The target was an HTH cro/C1-type domain-containing protein from Enterocloster bolteae, possibly represented here by a single domain.

Target sequence: MHIEIDLERLLKEKHKSKNFVCEECGLQRTQFNNYCKNKVSRVDLTILAKMCACLDCTPNDILKIVKETAKDE

Starting antibody Fv: VH: EVQLVESGGGLVQPGGSLRLSCAASGFTFSIRWMHWVRQAPGKGLEWLGEILSSSGEADYADSVKGRFTISADTSKNTAYLQMNSLRAEDTAVYYCARLSSGHDGTAFGYWGQGTLVTVSS VL: DIQMTQSPSSLSASVGDRVTITCRASQDNGSPLAWYQQKPGKAPKLLIYSNSNLESGVPSRFSGSGSGTDFTLTISSLQPEDFATYYCQQEGDDTDTFGQGTKVEIK

The two are predicted to dock like this:
Amino acid sequence: MHIEIDLERLLKEKHKSKNFVCEECGLQRTQFNNYCKNKVSRVDLTILAKMCACLDCTPNDILKIVKETAKDE
Amino acid sequence: EVQLVESGGGLVQPGGSLRLSCAASGFTFSIRWMHWVRQAPGKGLEWLGEILSSSGEADYADSVKGRFTISADTSKNTAYLQMNSLRAEDTAVYYCARLSSGHDGTAFGYWGQGTLVTVSS
Amino acid sequence: DIQMTQSPSSLSASVGDRVTITCRASQDNGSPLAWYQQKPGKAPKLLIYSNSNLESGVPSRFSGSGSGTDFTLTISSLQPEDFATYYCQQEGDDTDTFGQGTKVEIK
């Protein structure tokens, strides 16, 4: 079980651009892309709050629990 | 009201350099992406790059990466396009543009009038 | 990155005609699509944002539709002032891309 950031789907559903979120959140485009591609292991709570505000969503819309398929371990 | 005014265009020889300016007013410059777009005579629009002055991050189209540099001076509300190693195919009208505000900010709602750069012997 | 292909490259039409221009993206990245009108010697003018939303001050004869990779601009009844070149545009990961343009000429 792990957590994934589901921003790209949310952008599509809300019809928002990456530049829009970067402008509203004060993020570098590279930093935001790292969140979108799940290249991070930590999330700044201030950034999370800003993303929720500009996307009109909750943390649960952004952070998704993903269960591993089958009990492979 | 949002205004964008390009300047600095002119005639330059191949291999030369030129710096374009985009003077901006009517909005908070530091928190908005500023974009450069060019149009060769009789051709379509070509996106060149962008900058967000609050972060200093700039992105470039592959066609100009390494030759062009985008910068900004927040105290002057001005973005710059430094063009080096100019070629004949860089001949174009150069626009600066900004995303629309007041809706999702998804498209270029604000454009300057353009400045012509001619690269010719 | 995304390549945008418009069809047709040019067309001839009469006043009152219904005109349809298409734009195809090389992949679906979920980005909103915009349409622009440009007349000779002028900067582009935004017509449609977020696939189908009409920019303020744009006549209602213009409409946008589509999602994913296939998008359409429609002019329901062409007017003399609509003879221009039209461009689509989408934001990619690190870049923006315009279609090559569609020139609408008077027949």
């Amino acid at each position: 079980m792990h957590i994934e950031i589901d921003l790209e789907r949310l952008l599509k559903e809300k019809h928002k651009s990456k530049n829009f979120v970067c402008e509203e959140c004060g993020l570098q485009r590279t930093q935001f892309n790292n969140y979108c591609k799940n290249k991070v292991s930590r999330v700044d709570l201030t950034i999370l709050a800003k993303m929720c505000a500009c996307l009109d969503c909750t943390p649960n819309d952004i952070l998704k629990i993903v269960k591993e398929t089958a009990k492979d371990e | 009201e949002v205004q964008l005014v390009e300047s600095g265009g002119g005639l330059v020889q191949p291999g030369g350099s030129l710096r374009l300016s985009c003077a901006a007013s009517g909005f908070t410059f530091s928190i908005r992406w500023m974009h450069w777009v060019r149009q060769a005579p009789g051709k379509g629009l070509e996106w060149l790059g962008e900058i967000l002055s609050s972060s200093g991050e700039a992105d470039y189209a592959d066609s100009v990466k390494g030759r062009f540099t985008i910068s900004a001076d927040t105290s002057k509300n001005t973005a710059y396009l430094q063009m080096n190693s100019l070629r004949a195919e860089d001949t174009a009208v150069y626009y600066c543009a900004r995303l629309s505000s007041g809706h999702d900010g998804t498209a270029f709602g604000y454009w300057g009038q353009g400045t012509l750069v001619t690269v010719s012997s | 990155d995304i390549q945008m292909t418009q069809s047709p490259s040019s067309l001839s039409a009469s006043v009152g005609d219904r005109v349809t221009i298409t734009c195809r993206a090389s992949q679906d990245n979920g980005s909103p699509l915009a349409w622009y009108q440009q007349k000779p010697g002028k900067a582009p003018k935004l017509l449609i944002y977020s696939n189908s939303n009409l920019e303020s001050g744009v006549p209602s004869r213009f409409s946008g539709s589509g999602s994913g990779t296939d998008f359409t601009l429609t002019i329901s009844s062409l007017q003399p002032e609509d003879f221009a070149t039209y461009y689509c545009q989408q934001e990619g990961d690190d870049t923006d891309t315009f279609g090559q343009g569609t020139k609408v000429e008077i027949k």

The site comprised target Glu8, Lys12, Lys18, Asn19, Phe20, Cys22, Glu23, Arg29, Thr30, Asn33 and Lys37 in helices, and His15, Lys16, Ser17, Gly26, Leu27 and Gln28 in loops. Binder residues are marked HC (heavy chain) or LC (light chain) and numbered sequentially along each. All structures and binding effects, however plausible, were computed rather than measured. The starting Fv, which could not be placed reliably on the target, served as the first working design.

## Variant 1

HC Glu57Pro/LC Pro32Leu produced weaker predicted binding and was dropped. Proline restricts the backbone, so adding it to CDR-H2 and removing it from CDR-L1 could have reshaped both loops, but no dependable pose was available to show this.

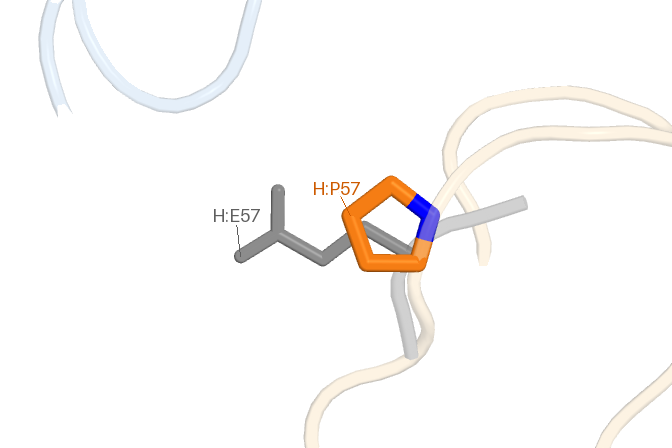
HC Glu57Pro with the old binder laid onto the new pose and no target residue near enough to draw; close-ups show old side chains in gray, new ones in orange and target residues in blue. Each close-up shows one of several predicted models, with close polar atoms joined by dashes; the text follows the consensus of the predictions, so the two can differ.

## Variant 2

LC Gly92Asp probably made the binder less potent than the working design, according to the prediction, and was not kept. It put a charge at a flexible CDR-L3 position, but the pose was too uncertain to identify a cause.

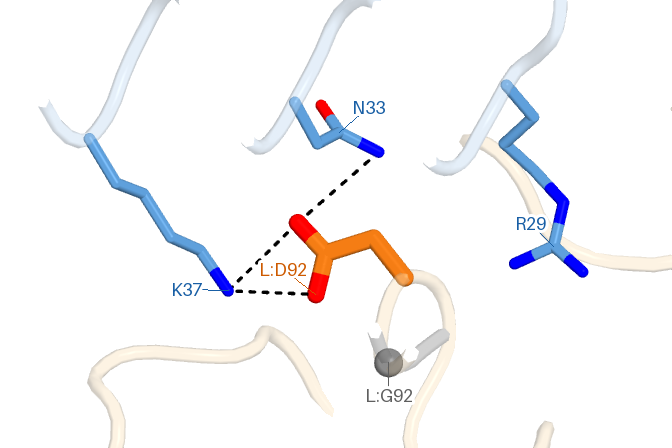
LC Gly92Asp with target Arg29, Asn33 and Lys37, the old binder laid onto the new pose.

## Variant 3

The HC Ser55Phe variant was expected to bind about as well as the working design, which was retained. An aromatic ring in CDR-H2 left the placement unresolved.

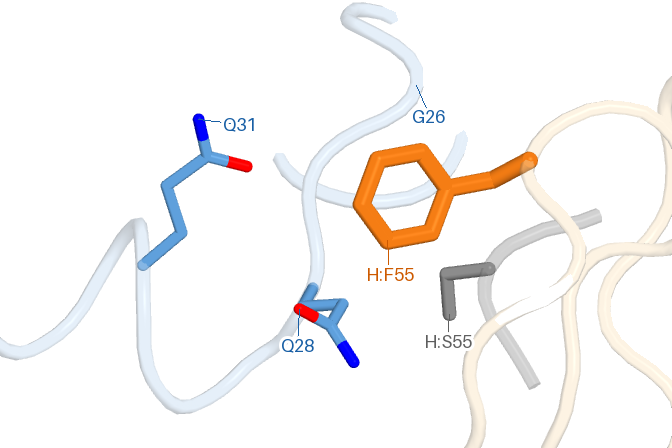
HC Ser55Phe with target Gly26, Gln28 and Gln31.

## Variant 4

Versus the working design, HC Arg32Phe/HC Leu99Phe/LC Thr95Ile was predicted to bind worse and was discarded. Hydrophobic bulk in CDR-H1, CDR-H3 and CDR-L3 might have suited this polar site poorly, though no reliable contacts supported that reading.

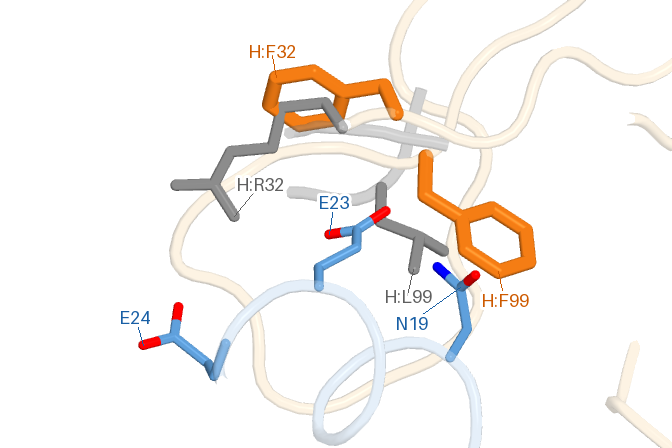
HC Leu99Phe and HC Arg32Phe with target Asn19, Glu23 and Glu24.

## Variant 5

HC Leu99Ile/LC Asp93Asn gave weaker computed binding and was set aside. One change moved a side-chain branch in CDR-H3 and the other removed a negative charge from CDR-L3. Without a settled pose, neither could be singled out.

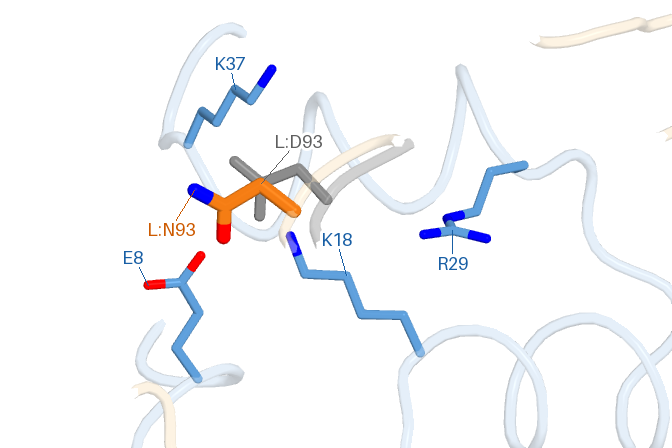
LC Asp93Asn with target Glu8, Lys18, Arg29 and Lys37.

## Variant 6

HC Thr106Ala left predicted potency about the same and was not adopted here. Trimming this CDR-H3 side chain did not resolve the pose.

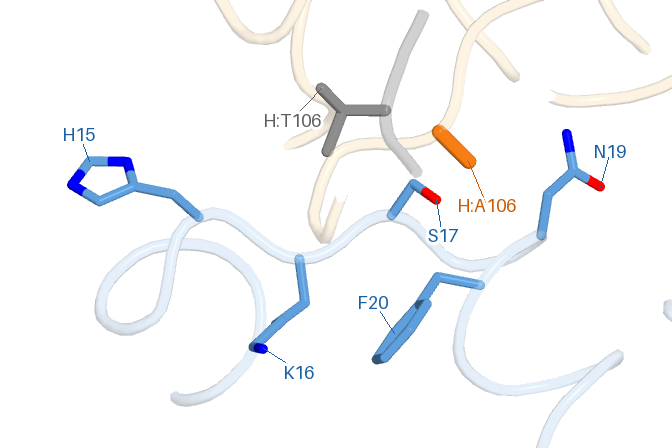
HC Thr106Ala with target His15, Lys16, Ser17, Asn19 and Phe20.

## Variant 7

The HC Trp33Phe/HC Glu57Leu/HC Leu99Asp variant was expected to bind about as tightly as the working design, which stayed in place. It shrank a CDR-H1 ring and in effect moved an acid from CDR-H2 to CDR-H3. The pose remained uncertain, and opposing effects could have canceled.

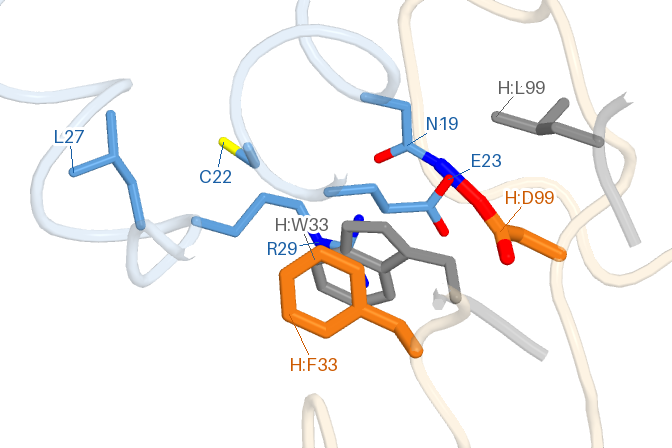
HC Trp33Phe and HC Leu99Asp with target Asn19, Cys22, Glu23, Leu27 and Arg29.

## Variant 8

LC Glu91Asp was predicted to bind better and became the working design. A credible pose emerged, in which this CDR-L3 aspartate lay against target Ser17, Lys18 and Asn19 and hydrogen-bonded to the backbone of the latter two. Backbone NH groups at the start of a helix often welcome a carboxylate. Because the charge was unchanged, the gain presumably came from the fit of the shorter side chain.

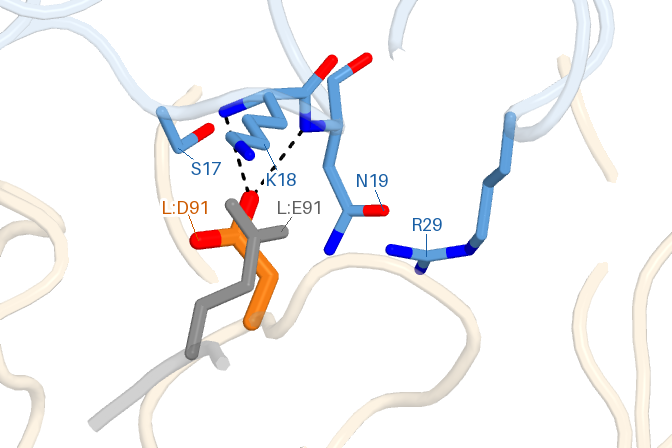
LC Glu91Asp with target Ser17, Lys18, Asn19 and Arg29.

## Variant 9

HC Trp33Tyr/HC Ser55Gln/HC Thr106Ala produced tighter predicted binding, and all three changes were carried forward. HC Trp33 had rested on target Glu23, Leu27 and Gln28 and hydrogen-bonded to the Cys22 backbone. The tyrosine packed against target Cys22 and Glu23, kept the main-chain bond to Glu23, and hydrogen-bonded to the backbone of Leu27 and Arg29. HC Gln55 grazed target Gly26 and Gln28, where serine had no steady contact, while HC 106 remained peripheral.

Elsewhere, LC Asp91 replaced HC Glu50 as a salt-bridge partner of target Arg29, HC Asp59 gained hydrogen bonds to target Thr30, and HC Glu57 and Ala58 lost contacts with target Gln28. The tyrosine, offering both a ring and a hydroxyl, was a plausible contributor but was not tested alone.

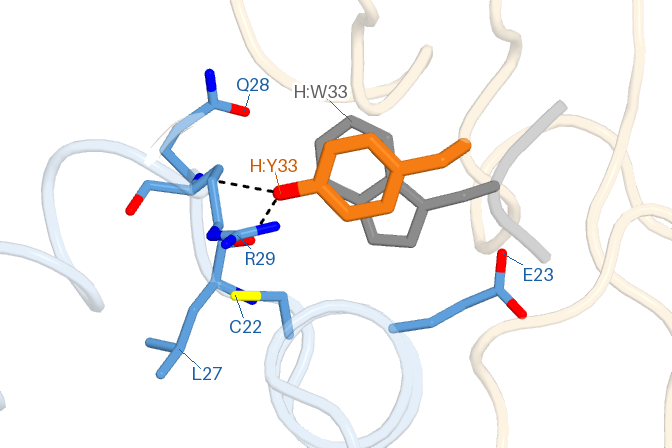
HC Trp33Tyr with target Cys22, Glu23, Leu27, Gln28 and Arg29.

## Variant 10

HC Gly105Val/LC Ser50Thr lowered predicted potency and was dropped. HC Val105 brushed target Ser17 and Phe20 as glycine had, but no longer Asn19, and LC Thr50 in CDR-L2 just reached target His15. HC Glu50 and LC Asp96 gained salt bridges to target Arg29, while HC Asp59 lost its packing there and its bond to the target Thr30 backbone. These mixed shifts did not clearly explain the result.

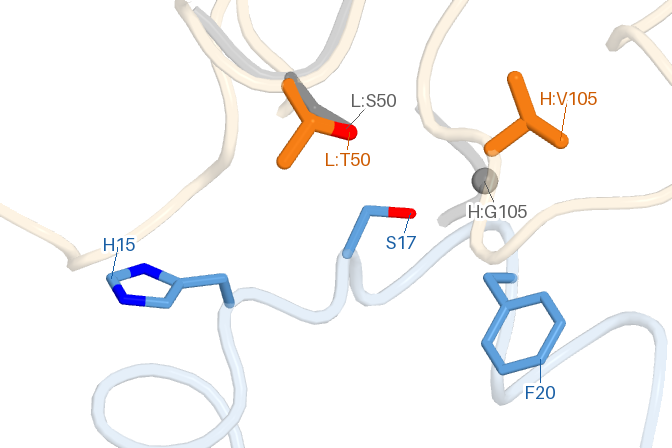
HC Gly105Val and LC Ser50Thr with target His15, Ser17 and Phe20.

## Variant 11

The LC Gly92Asp variant, now on the newer background, was expected to bind about as well as the working design and was not kept. Both residues hydrogen-bonded to target Arg29 through their main chain, so the added carboxylate apparently contributed little. Other acids gained salt bridges to target Arg29 and Lys37, but HC Asp59 and LC Asp93 lost hydrogen bonds.

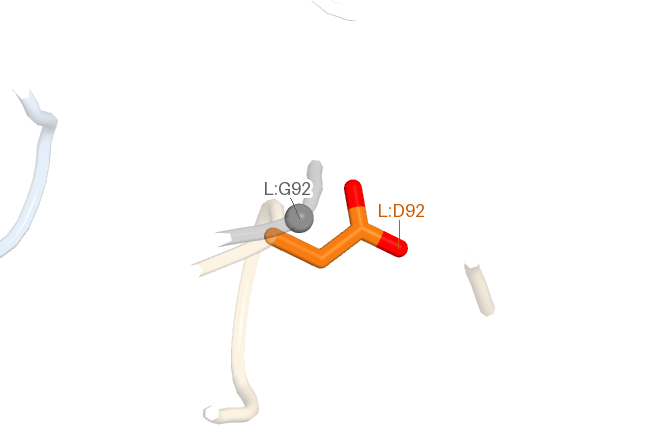
LC Gly92Asp, with no target residue near enough to draw.

## Variant 12

Versus the working design, LC Asp94Glu/LC Asp96Glu was predicted to bind better, and both changes were adopted. LC 94 kept its salt bridge to target Lys37 but lost its hydrogen bond to Asn33. LC 96 kept its hydrogen bond to target Asn19 and added a salt bridge to Arg29. HC Glu50 also paired with that arginine, while HC Glu57 and Ala106 gained packing on target Gln28 and Phe20, respectively.

The longer CDR-L3 acids may have reached their basic partners more comfortably. The Arg29 bridges alone were an incomplete explanation, since they had also appeared in variants 10 and 11 without benefit.

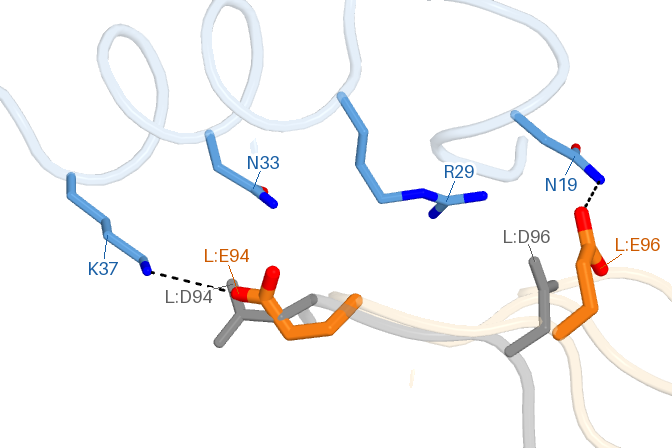
LC Asp94Glu and LC Asp96Glu with target Asn19, Arg29, Asn33 and Lys37.

## Variant 13

HC Glu57Leu/LC Gly92Gln/LC Asp93Trp gave weaker computed binding and was discarded. HC Leu57 still lay against target Gln28 but lost the main-chain hydrogen bond to it, whereas LC Gln92 preserved the one to target Arg29. LC Trp93 packed on target Glu8 and Lys18, removing the aspartate's unfavorable approach to Glu8 but also its salt bridge to Lys18 and main-chain bond to Arg29. The lost polar contacts possibly outweighed the new packing.

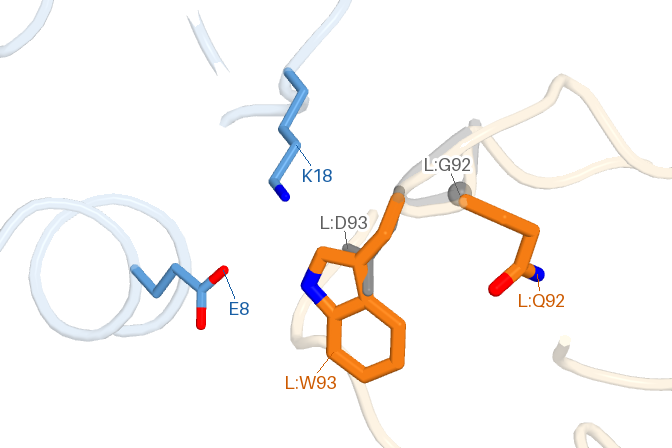
LC Asp93Trp and LC Gly92Gln with target Glu8 and Lys18.

## Variant 14

The reversal LC Asp91Glu reduced predicted potency, so aspartate stayed. Glutamate kept the bonds to the target Lys18 and Asn19 backbone and the salt bridge to Arg29, and even added a hydrogen bond to Asn19. However, its packing shifted from target Asn19 to Lys18, and HC Arg32 and Ala106 lost their packing on target Glu23 and Phe20. Together with variant 8, this suggested that the extra methylene disturbed the seating of the whole Fv.

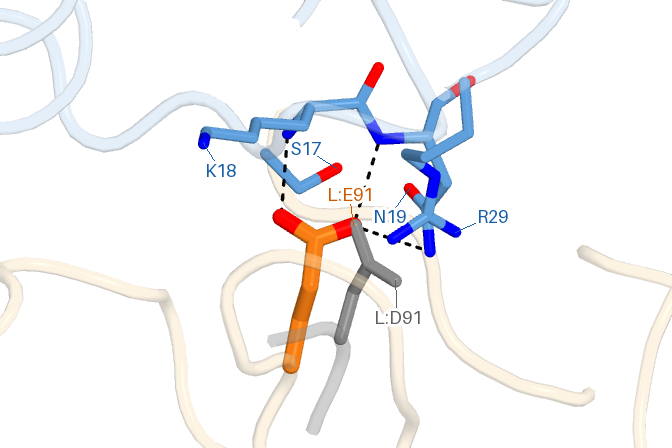
LC Asp91Glu with target Ser17, Lys18, Asn19 and Arg29.

## Variant 15

The HC Arg32Lys variant was expected to bind less tightly than the working design and was not kept. Lysine retained the packing and salt bridge with target Glu23 and also paired with Glu24, so local contacts did not explain the decline. More distant losses may have mattered: HC Glu57 packing on target Gln28, the LC Asp93 bond to target Arg29, and the LC Glu94 bridge to target Lys37, which passed to LC Asp93.

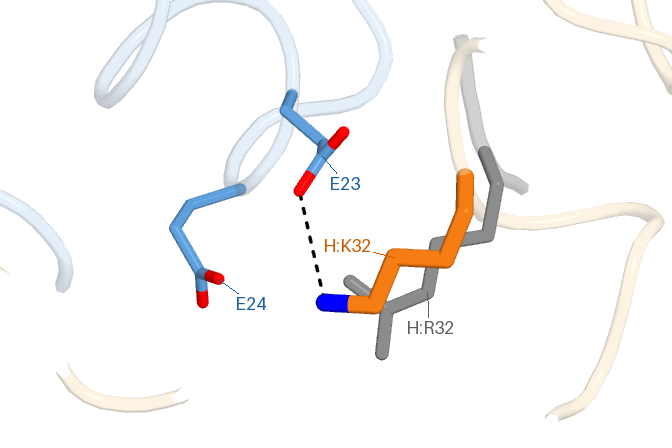
HC Arg32Lys with target Glu23 and Glu24.

## Variant 16

HC Ala58Ile/LC Ser31Gln/LC Asp91His was predicted to bind worse and was dropped. HC 58 lost its marginal contact with target Gln28, while LC Gln31 in CDR-L1 gained a hydrogen bond to the target Lys18 backbone. LC His91 kept the packing on target Ser17 and Asn19 and the bond to Lys18, but lost the Asn19 backbone bond and the Arg29 salt bridge. HC Tyr33 also shifted, losing its bond to target Leu27. Replacing the compact acid was a likely cause, though it was not isolated.

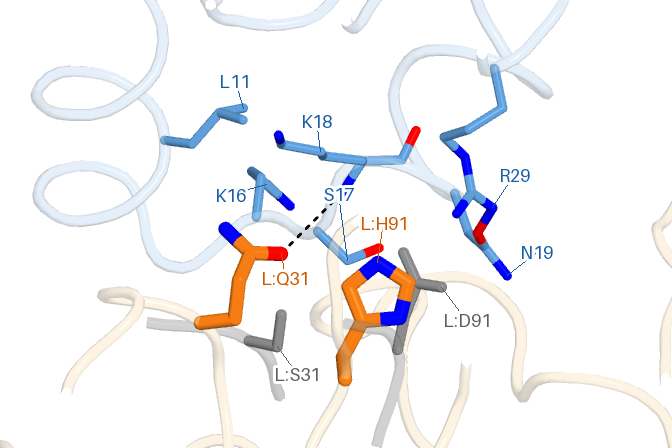
LC Asp91His and LC Ser31Gln with target Leu11, Lys16, Ser17, Lys18, Asn19 and Arg29.

## Variant 17

HC Tyr33Asn produced weaker predicted binding, and tyrosine was retained. Asparagine maintained the contacts with target Glu23 but lost the packing on Cys22 and the bonds to the Leu27 and Arg29 backbone. New hydrogen bonds from HC Ala58 and Asp59 evidently did not compensate. The position appeared to need the ring's reach as well as a polar group.

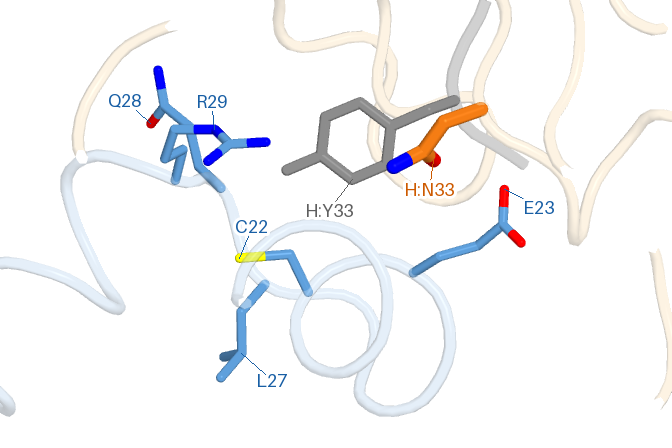
HC Tyr33Asn with target Cys22, Glu23, Leu27, Gln28 and Arg29.

## Final design and site preferences

The best design overall was variant 12, carrying HC Trp33Tyr/HC Ser55Gln/HC Thr106Ala/LC Glu91Asp/LC Asp94Glu/LC Asp96Glu. It was predicted to bind far better than the starting Fv, with moderate confidence in the modelled interface.

Final sequence: VH: EVQLVESGGGLVQPGGSLRLSCAASGFTFSIRYMHWVRQAPGKGLEWLGEILSSQGEADYADSVKGRFTISADTSKNTAYLQMNSLRAEDTAVYYCARLSSGHDGAAFGYWGQGTLVTVSS VL: DIQMTQSPSSLSASVGDRVTITCRASQDNGSPLAWYQQKPGKAPKLLIYSNSNLESGVPSRFSGSGSGTDFTLTISSLQPEDFATYYCQQDGDETETFGQGTKVEIK

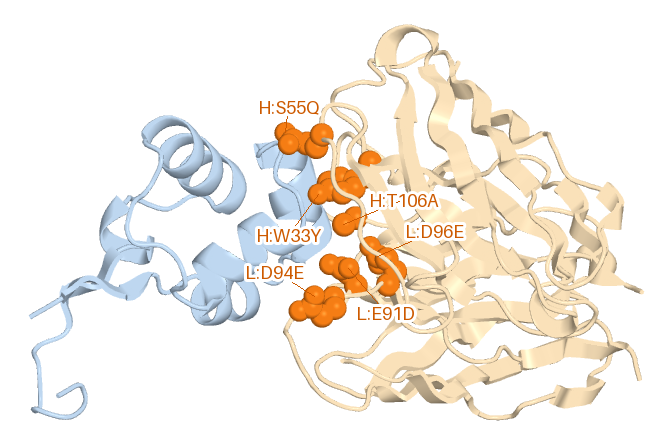
The final complex, with the target in pale blue, the binder in pale orange and side chains that differ from the start as orange spheres.

The predictions favored an acidic CDR-L3 with side chains of the appropriate length. The clearest preference was for aspartate at LC 91, against the target Lys18 and Asn19 backbone and within reach of Arg29. Glutamates at LC 94 and 96 were favored as a pair, meeting target Lys37 and Arg29. Further salt bridges joined LC Asp93 to target Lys18, HC Glu50 to target Arg29, and HC Asp104 to target Lys16.

Around target Glu23, the predictions favored arginine at HC 32 and tyrosine at HC 33, whose ring packed on target Cys22 while it bonded to the neighboring loop backbone. HC Gln55 and Glu57 covered target Gln28, and HC Ala106 lay against target Phe20.

The changes to avoid, on these predictions, were glutamate at LC 91, lysine at HC 32 and asparagine at HC 33, and less certainly the combinations that replaced interface acids with bulky residues. Extra salt bridges or hydrogen bonds were no guarantee of tighter predicted binding when contacts elsewhere were lost.